Antibody variants against an archaeal DUF211 domain-containing protein

The target is a DUF211 domain-containing protein from Archaea: MGETTTTVRIRRLVLDVLKPHQPRMDVLAYAVAELAGVNSVNLTRTETDSSTEGIVVTIVGDNLIYKDIENVLRDYGSSIHSVDEVVAGEQIIDSVALPDEEER

The starting antibody Fv, numbered sequentially along each chain: VH: EVQLVQSGAEVKKPGASVKVSCKASGYGFDYRAIHWVRQAPGQGLEWIGGIVAVDGWTYYRRKFQGRVTMTADTSTSTVYMELSSLRSEDTAVYYCARLPAGYDTGIGTFDYWGQGTLVTVSS VL: DVQVTQSPSSLSASVGDRVTITCRSSQSIDDDNGSNRLSWYLHKPGKAPQLLIYDTSSRLSGVPDRFSGSGSGTDFTLTISSLQPEDFATYYCLQRHDLLATFGQGTKVEIK

Structure prediction before any mutation:
């Protein structure tokens, strides 16, 4: 059956983020969720001190663009401390046979 | 469609305050920032600061710190910018502008602007 | 604070001319915790500023392809490949950094 030419895309990111106390977590989450290619986002606070919060930002989508995510976080005063998880995957086009199917 | 509509022109005396409004429509106002930019006669554009409406988070250019106050009313989708202790050099057209959250293209700069509000400070 | 310097302050040109405007930032956009958030605006008297170019080189939908942006680090350029009558205006670059935005002082493009 028609299997397949593919486009590899970033589907999930888990980021360790340093956030100021403002904006609120819902404000930041809303901003990230509005980005094209983002399906959902979770923000979970891991630490807090007098001026900042450590948060884990989990982003799932069909086409995550790291630069856009970084830009939005920075627009809201946050910075990415580390990228803790990346998931990449293919988009398979059902009507297109994969080249390696011929080798079998 | 996105629109930003500002209040009308103002004439003020030195030492007074002015409050300019910017009413937003056509998008989700609460979670997005509105920024303010001015242009004095014969001068370039000058960024003043911004506010996120829902939590009242503000950030100002140092030059304006202590003289500018931005507030938002989410029930009317309106942002206000108040500038106090006015001087003649505060004569300018004041614009509000929207900062999108990267909804289509990740633009990250001002895409929609209000029509501008002339504030004249004269004795 | 980041300072942004445009050059030239003004220029005279004829319809059909190639125009180049430069913008220099006191701090590299690429090197700090930010992005390439250099944008270009067109401003005509009595109208609100219009966005032309964002992210250094991305043309906003509906902006003619005679407008192009380039650059990196501290040095950025707006080019108008063939100046049209509607292009006589003042042009501004804008850098965003650390929640702040800083305009260049502007470049007035006048008819020769």
């Amino acid at each position: 059956m028609g299997e397949t030419t593919t486009t590899v895309r970033i589907r999930r990111l888990v980021l360790d983020v340093l956030k100021p106390h403002q904006p609120r977590m819902d404000v930041l989450a809303y901003a990230v969720a509005e980005l094209a290619g983002v399906n959902s986002v979770n923000l979970t606070r891991t630490e807090t001190d007098s001026s900042t919060e450590g948060i884990v930002v989990t982003i799932v989508g069909d086409n995550l663009i790291y630069k856009d995510i970084e830009n939005v976080l920075r627009d809201y005063g946050s910075s990415i401390h580390s990228v803790d998880e990346v998931v990449a995957g293919e988009q398979i086009i059902d009507s297109v046979a994969l080249p390696d199917e011929e080798e079998r | 469609e996105v629109q930003l509509v500002q209040s009308g022109a103002e004439v003020k005396k030195p030492g007074a305050s002015v409050k300019v409004s910017c009413k937003a429509s056509g998008y989700g106002f609460d979670y997005r920032a509105i920024h303010w930019v001015r242009q004095a006669p014969g001068q370039g554009l000058e960024w003043i600061g911004g506010i996120v409406a829902v939590d009242g988070w503000t950030y100002y250019r140092r030059k304006f710190q202590g003289r500018v106050t931005m507030t938002a009313d989410t029930s009317t989708s309106t942002v206000y910018m108040e500038l106090s202790s006015l001087r003649s050099e505060d004569t300018a057209v004041y614009y509000c502008a929207r900062l999108p959250a990267g909804y289509d293209t990740g633009i990250g700069t001002f895409d929609y602007w209000g029509q501008g509000t002339l504030v004249t400070v004269s004795s | 604070d980041v300072q942004v310097t445009q050059s030239p302050s003004s220029l005279s040109a004829s319809v059909g001319d190639r125009v180049t405007i430069t913008c220099r930032s006191s701090q590299s956009i690429d090197d700090d915790n930010g992005s390439n958030r250099l944008s270009w605006y067109l401003h005509k008297p009595g109208k609100a500023p219009q966005l032309l170019i964002y992210d250094t080189s991305s043309r906003l939908s509906g902006v003619p392809d005679r407008f192009s942006g380039s650059g990196s680090g501290t040095d950025f350029t707006l080019t108008i490949s063939s100046l049209q009558p509607e292009d006589f205006a003042t042009y501004y670059c804008l850098q965003r950094h650390d929640l702040l935005a800083t305009f260049g002082q502007g470049t007035k493009v006048e008819i020769k």

All structures and binding effects described here are model predictions, and none is an experimental measurement.

1. Problem: With the starting design as the reference, what does VH G102V in CDR-H3 do? Solution: Predicted affinity is lower. VH G102 only grazes target E34 and L35, and the valine mutant cannot be placed reliably on the target. The loop may need the flexibility of glycine, or may lack room for a branched side chain. The glycine stays.

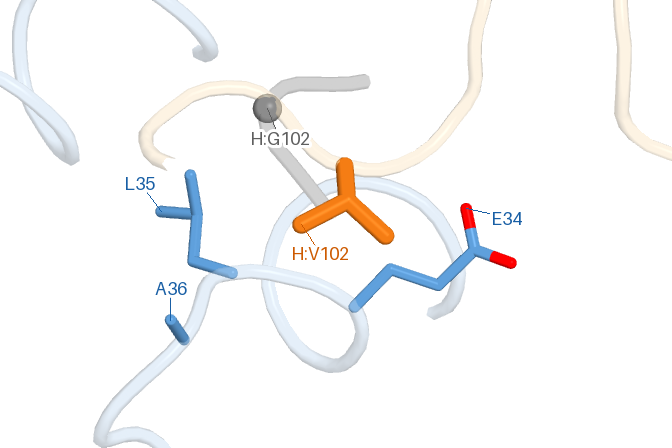
VH G102V beside target E34, L35 and A36, with the old side chain in gray, the new one in orange and target residues in blue. Only one of the repeated predictions is pictured each time, with dashes for its possible hydrogen bonds; the text counts only contacts that most of the models share.

2. Problem: How does the design respond to VH W57L in CDR-H2? Solution: The mutant scores far below the reference. VH W57 rests against target Q22, P23 and Y76, spanning a loop and a helix, whereas the mutant has no dependable pose. Leucine is also hydrophobic, but it probably cannot cover the same breadth of surface as the indole ring. Tryptophan is retained.

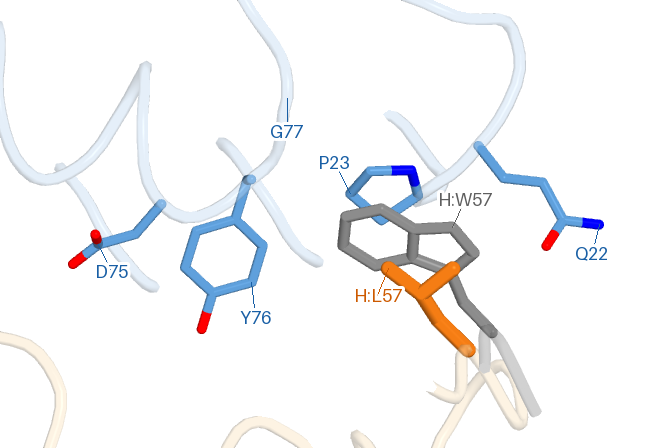
VH W57L with target Q22, P23, D75, Y76 and G77.

3. Problem: What follows from VH Y31L in CDR-H1? Solution: The substitution is expected to reduce affinity. VH Y31 hydrogen-bonds to target D26 and lies along D26, V27 and Y30 on a helix. The mutant's contacts are uncertain, but leucine offers neither a hydroxyl nor a flat ring, and both plausibly suit this partly polar patch. The reference is unchanged.

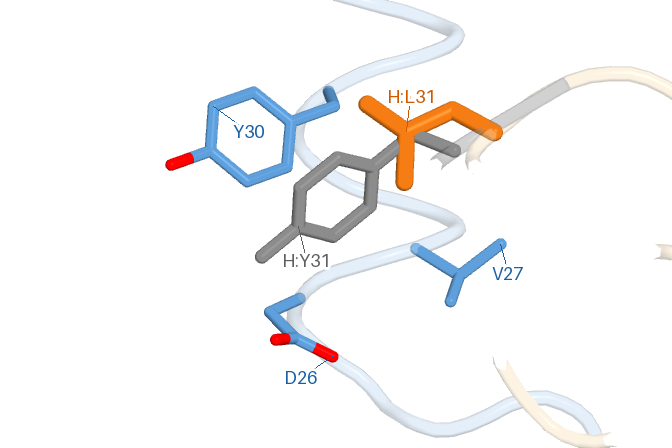
VH Y31L next to target D26, V27 and Y30.

4. Problem: Where does VH D55I, in CDR-H2, rank? Solution: It is far inferior by the score. VH D55 sits against target R24 and hydrogen-bonds to its backbone, while no convincing arrangement emerges with isoleucine. An exposed stretch of backbone presumably favors a compact polar partner, a role that a hydrocarbon side chain cannot fill. Aspartate remains.

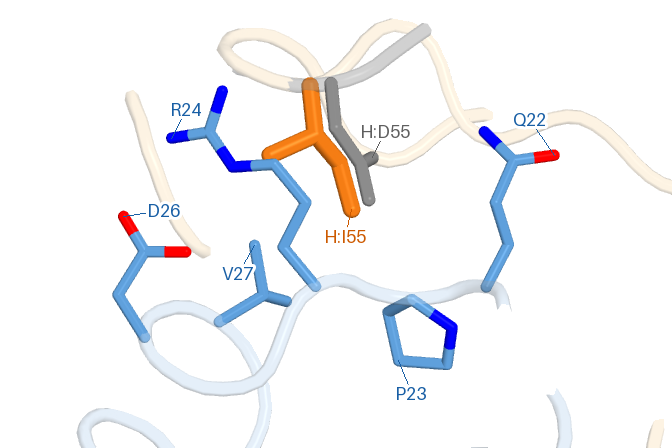
VH D55I, laid onto the earlier design's pose, with target Q22, P23, R24, D26 and V27.

5. Problem: What is the effect of VL L99T in CDR-L3? Solution: Predicted affinity is much higher. VL L99 packs against target Y76 and G77, whereas threonine only brushes the stretch from R74 to G77. Next door, VL D98 gains a salt bridge to target R74. The smaller, more polar side chain may let the loop settle differently against the end of this helix, so less packing at one position need not be a loss overall. This mutant becomes the reference.

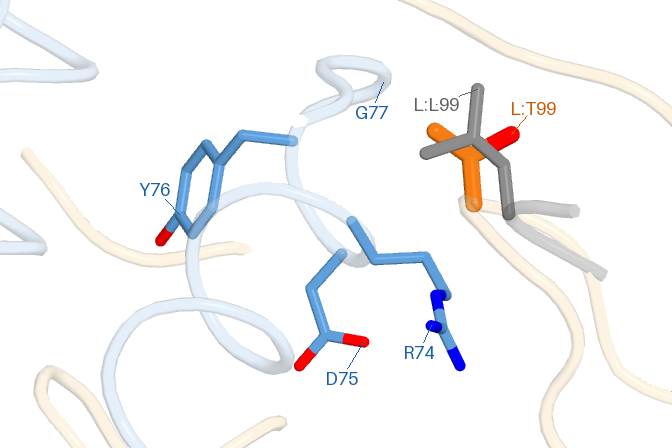
VL L99T alongside target R74, D75, Y76 and G77.

6. Problem: What happens when CDR-L1 takes VL D31M and VL S35N together? Solution: The modelled interface deteriorates. VL D31 forms a salt bridge with target R74, though it also lies near the like-charged E70, and methionine makes no lasting contact. VL S35 hydrogen-bonds to target N71, while asparagine merely skims K67, N71 and R74. The lost polar bonds probably outweigh any relief from repulsion, although the cost cannot be assigned to either substitution alone. Neither is kept.

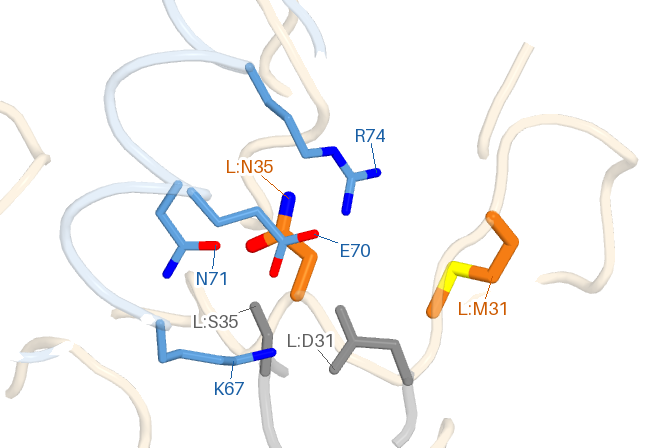
VL D31M and VL S35N near target K67, E70, N71 and R74.

7. Problem: How does a polar side chain fare in CDR-H2, with VH W57Q? Solution: Predicted affinity is much lower. The packing of VH W57 on target Q22, P23 and Y76 gives way to a complex too uncertain to interpret. Glutamine and leucine differ in polarity yet both fall far short, which suggests that the size and flatness of the ring matter. The reference stands.

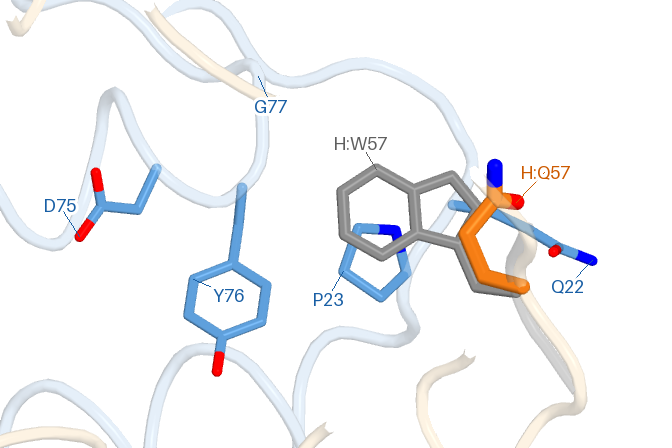
VH W57Q amid target Q22, P23, D75, Y76 and G77.

8. Problem: What comes of pairing VH Y103K in CDR-H3 with VL R96K in CDR-L3? Solution: The mutant scores above the reference. VH Y103 hardly reaches target D68, whereas VH K103 lies against E34 and A36 and forms a backbone-to-backbone hydrogen bond with E34. VL K96 preserves the arginine's salt bridge to target D75, although the bridge from VL D98 to target R74 disappears. A flexible, positive side chain may suit the surroundings of the acidic target E34, but the gain belongs to the pair. Both substitutions are carried forward.

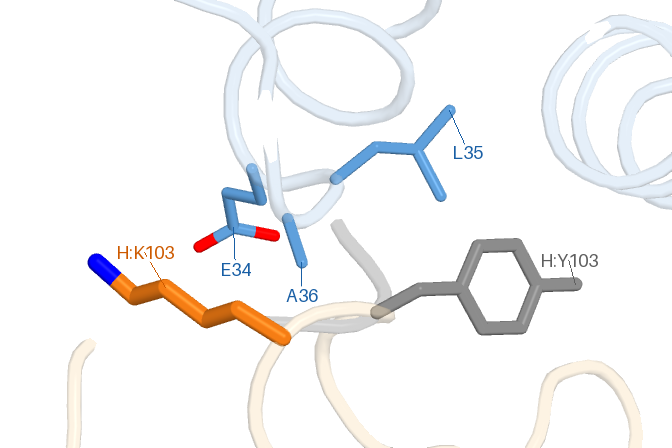
VH Y103K, with the old binder laid onto the new pose, beside target E34, L35 and A36.

9. Problem: What does an aromatic ring do in CDR-H2, as VH D55Y? Solution: It is expected to reduce affinity sharply. In the current reference, VH D55 hydrogen-bonds through its backbone to target Q22, bonds to the backbone of R24, and packs against P23, R24 and V27. The tyrosine mutant has no trustworthy placement. As with isoleucine, a bulkier, uncharged residue seems poorly matched to this close polar contact. The substitution is dropped.

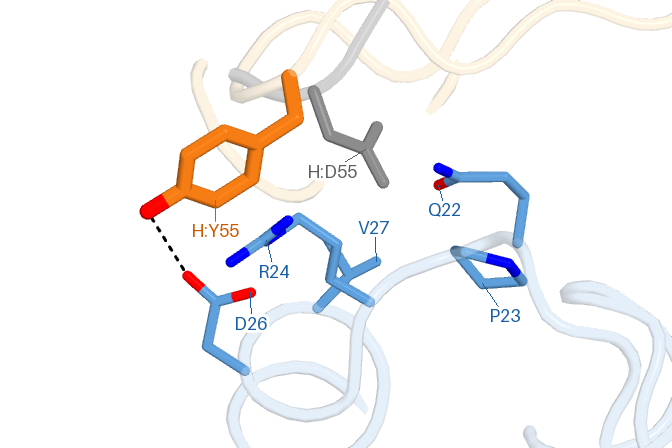
VH D55Y with target Q22, P23, R24, D26 and V27.

10. Problem: How does VH A101L in CDR-H3 compare with the reference? Solution: The modelled interface improves. VH A101 packs only against target E34, while leucine reaches Y30 and A31 as well. The added nonpolar surface against the helix probably more than repays two lost contacts, those of VH K103 with target A36 and of VH I107 with target N71. The leucine joins the reference.

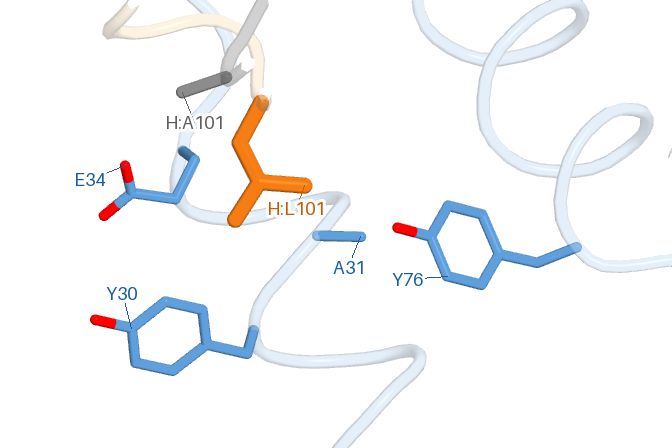
VH A101L among target Y30, A31, E34 and Y76.

11. Problem: What results from VH D55W in CDR-H2 combined with VH K103R in CDR-H3? Solution: The mutant scores far below the reference. VH D55 has hydrogen bonds to target Q22 and R24, and VH K103 has packing and a backbone bond with target E34. What replaces them is unclear, because the mutant's pose is unreliable. The earlier substitutions of VH D55 make tryptophan the likelier cause, but the arginine is not tested separately. Both are set aside.

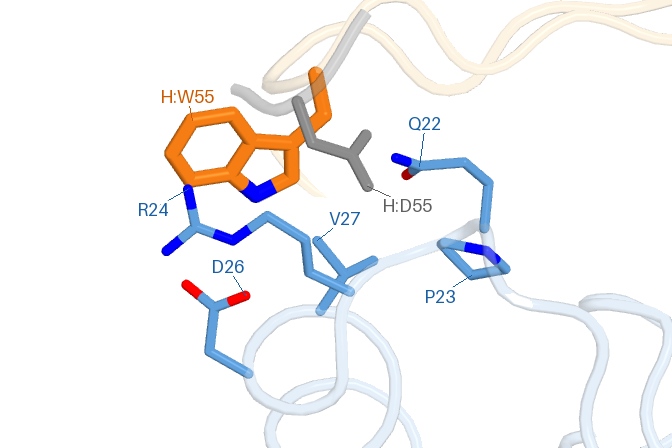
VH D55W near target Q22, P23, R24, D26 and V27.

12. Problem: What does VH P100S in CDR-H3 bring? Solution: It is expected to enhance affinity. Neither proline nor serine holds a contact with the target, but the interface shifts around them. VH L101 trades target Y30 for V72, VH I107 regains target N71, and VH R32 packs against target Y30 while giving up its salt bridge to E34. VH K103 also loses its backbone bond to target E34. Removing the proline ring may free the loop to seat its hydrophobic residues better, though this mix of gains and losses does not settle the cause. The mutant is the new reference.

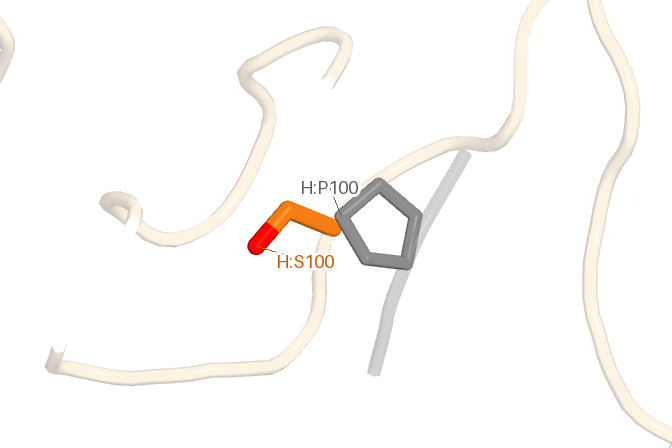
VH P100S, with no target residue close enough to be drawn.

13. Problem: What difference does VH V54I make in CDR-H2? Solution: Predicted affinity is about the same. Valine and isoleucine both make only glancing contact with target R24 and V27, so the extra carbon apparently finds little to fill or to clash with. Valine stays.

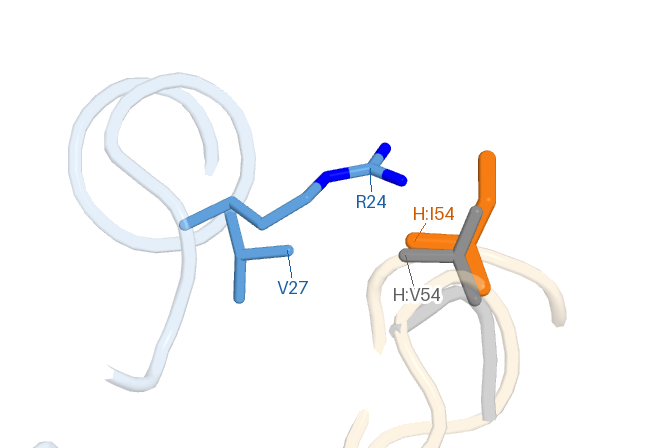
VH V54I next to target R24 and V27.

14. Problem: How do VH A33V in CDR-H1 and VH D55W in CDR-H2 perform together? Solution: The mutant is far inferior by the score. VH V33 packs against target Y76, which alanine scarcely meets. VH W55 still leans on target R24, but the aspartate's hydrogen bonds to Q22 and R24 are gone. Elsewhere, VH Y31 gains a backbone hydrogen bond to target Y76, VH L99 meets target D75, and VL D98 forms a salt bridge to target R74 as VL H97 loses its packing there. The lost hydrogen bonds probably outweigh the additions, in keeping with the other substitutions of VH D55, though the pair does not isolate that effect. The reference holds.

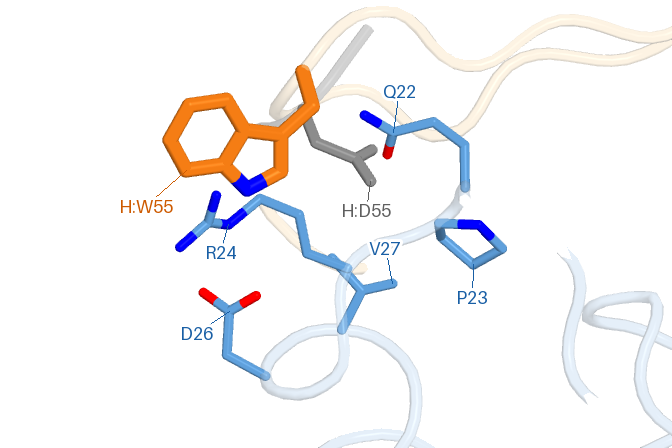
VH D55W alongside target Q22, P23, R24, D26 and V27.

15. Problem: And what of VH A33I in CDR-H1 with VH G56S in CDR-H2? Solution: The mutant scores about level with the reference. Isoleucine turns the alanine's faint contact with target Y76 into packing, while serine, like glycine, only grazes target Q22. VH Y31 gains a backbone hydrogen bond to target Y76, and VH D55 and VH L99 pick up target P23 and D75, respectively. However, a backbone-to-backbone hydrogen bond that VL T99 makes with target R74 in the reference is lost. These changes may cancel, and neither substitution is adopted.

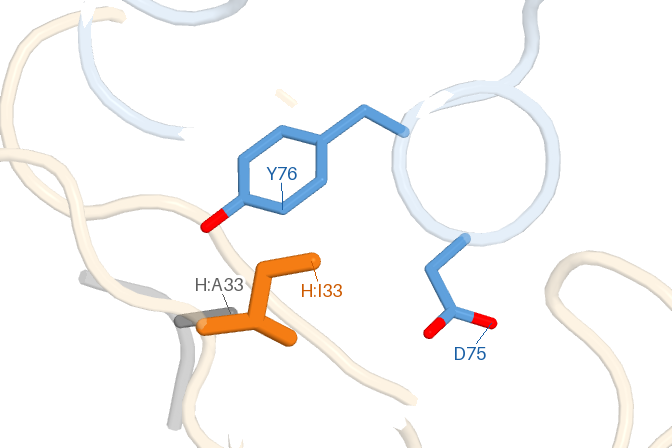
VH A33I beside target D75 and Y76.

16. Problem: What is the consequence of VL R37Y in CDR-L1? Solution: The modelled interface deteriorates. Tyrosine keeps the arginine's packing against target N71 but cannot form its salt bridge to D75. Target R74 also loses its packing with VL H97 and its backbone bond with VL T99. Meanwhile, VH L101 moves from target V72 to Y30, and VH K103 gains contact with target E34. The missing positive charge beside target D75 is the simplest explanation. Arginine is retained.

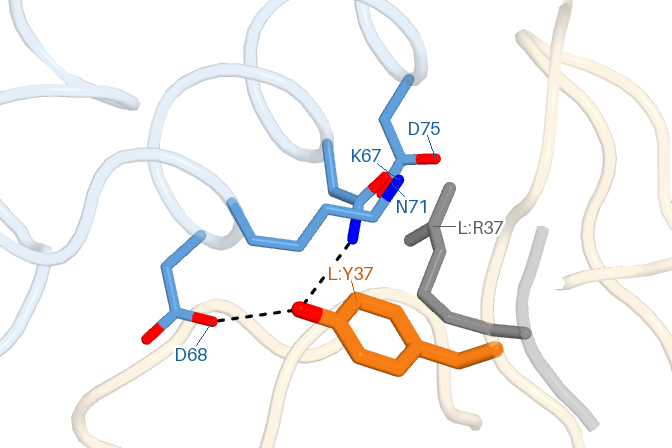
VL R37Y with target K67, D68, N71 and D75.

17. Problem: Where does VL H97N in CDR-L3 leave the design? Solution: Predicted affinity is essentially unchanged. VL H97 hydrogen-bonds to target R74 and packs against it, whereas asparagine makes only slight contact. The contacts do not explain why this costs so little. The reference keeps histidine.

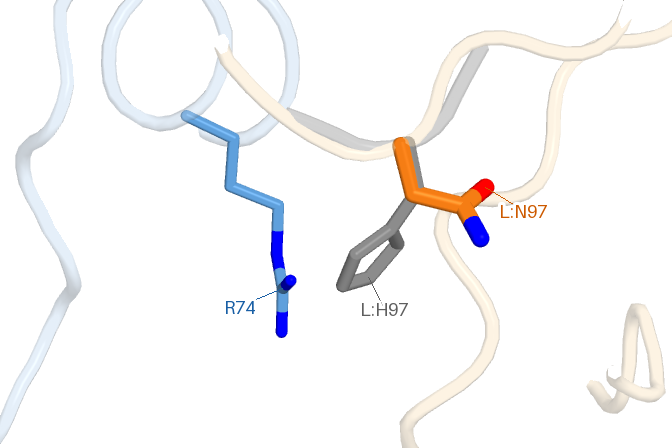
VL H97N next to target R74.

The best design overall is mutant 12, which carries VH P100S, A101L and Y103K together with VL R96K and L99T. It scores far above the starting design, and its interface is predicted with confidence.

Its sequence: VH: EVQLVQSGAEVKKPGASVKVSCKASGYGFDYRAIHWVRQAPGQGLEWIGGIVAVDGWTYYRRKFQGRVTMTADTSTSTVYMELSSLRSEDTAVYYCARLSLGKDTGIGTFDYWGQGTLVTVSS VL: DVQVTQSPSSLSASVGDRVTITCRSSQSIDDDNGSNRLSWYLHKPGKAPQLLIYDTSSRLSGVPDRFSGSGSGTDFTLTISSLQPEDFATYYCLQKHDTLATFGQGTKVEIK

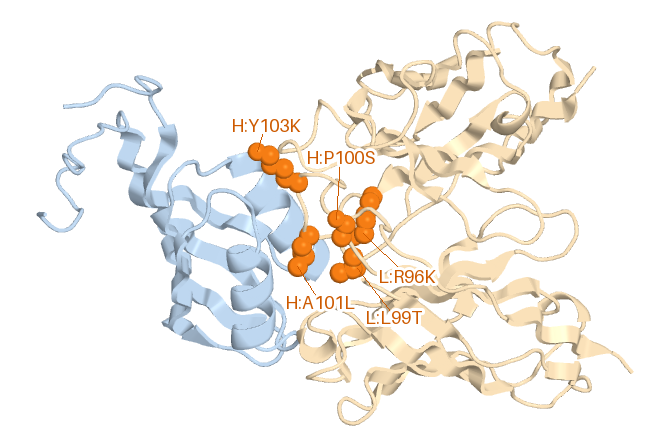
The whole final complex, with the target in pale blue, the binder in pale orange and the side chains that differ from the start as orange spheres.

What, then, does this target want from a binder? Around the target loop from Q22 to R24, the predictions favor a compact hydrogen-bonding residue, VH D55, and a broad aromatic ring, VH W57, which also reaches target Y76 and G77. On the adjoining helix they favor VH Y31, with its ring and hydroxyl, against target D26, V27 and Y30.

In CDR-H3, the favored design lays aliphatic side chains across the target's helices: VH L101 against target A31, E34, V72 and Y76, and VH I107 against target L35, D68, N71 and V72. The predictions prefer serine to proline at VH 100 and glycine to valine at VH 102, while VH K103 is supported only jointly with VL K96. In the light chain they favor positive charges, VL R37 and VL K96, beside target D75, and the small VL T99, whose backbone bonds to that of target R74.

The predictions weigh most heavily against bulky, uncharged replacements for VH D55 and smaller, nonaromatic replacements for VH W57. They also disfavor leucine at VH 31, tyrosine at VL 37, and the joint loss of the polar contacts made by VL D31 and VL S35. Extra packing appears worthwhile only when the central polar contacts remain in place.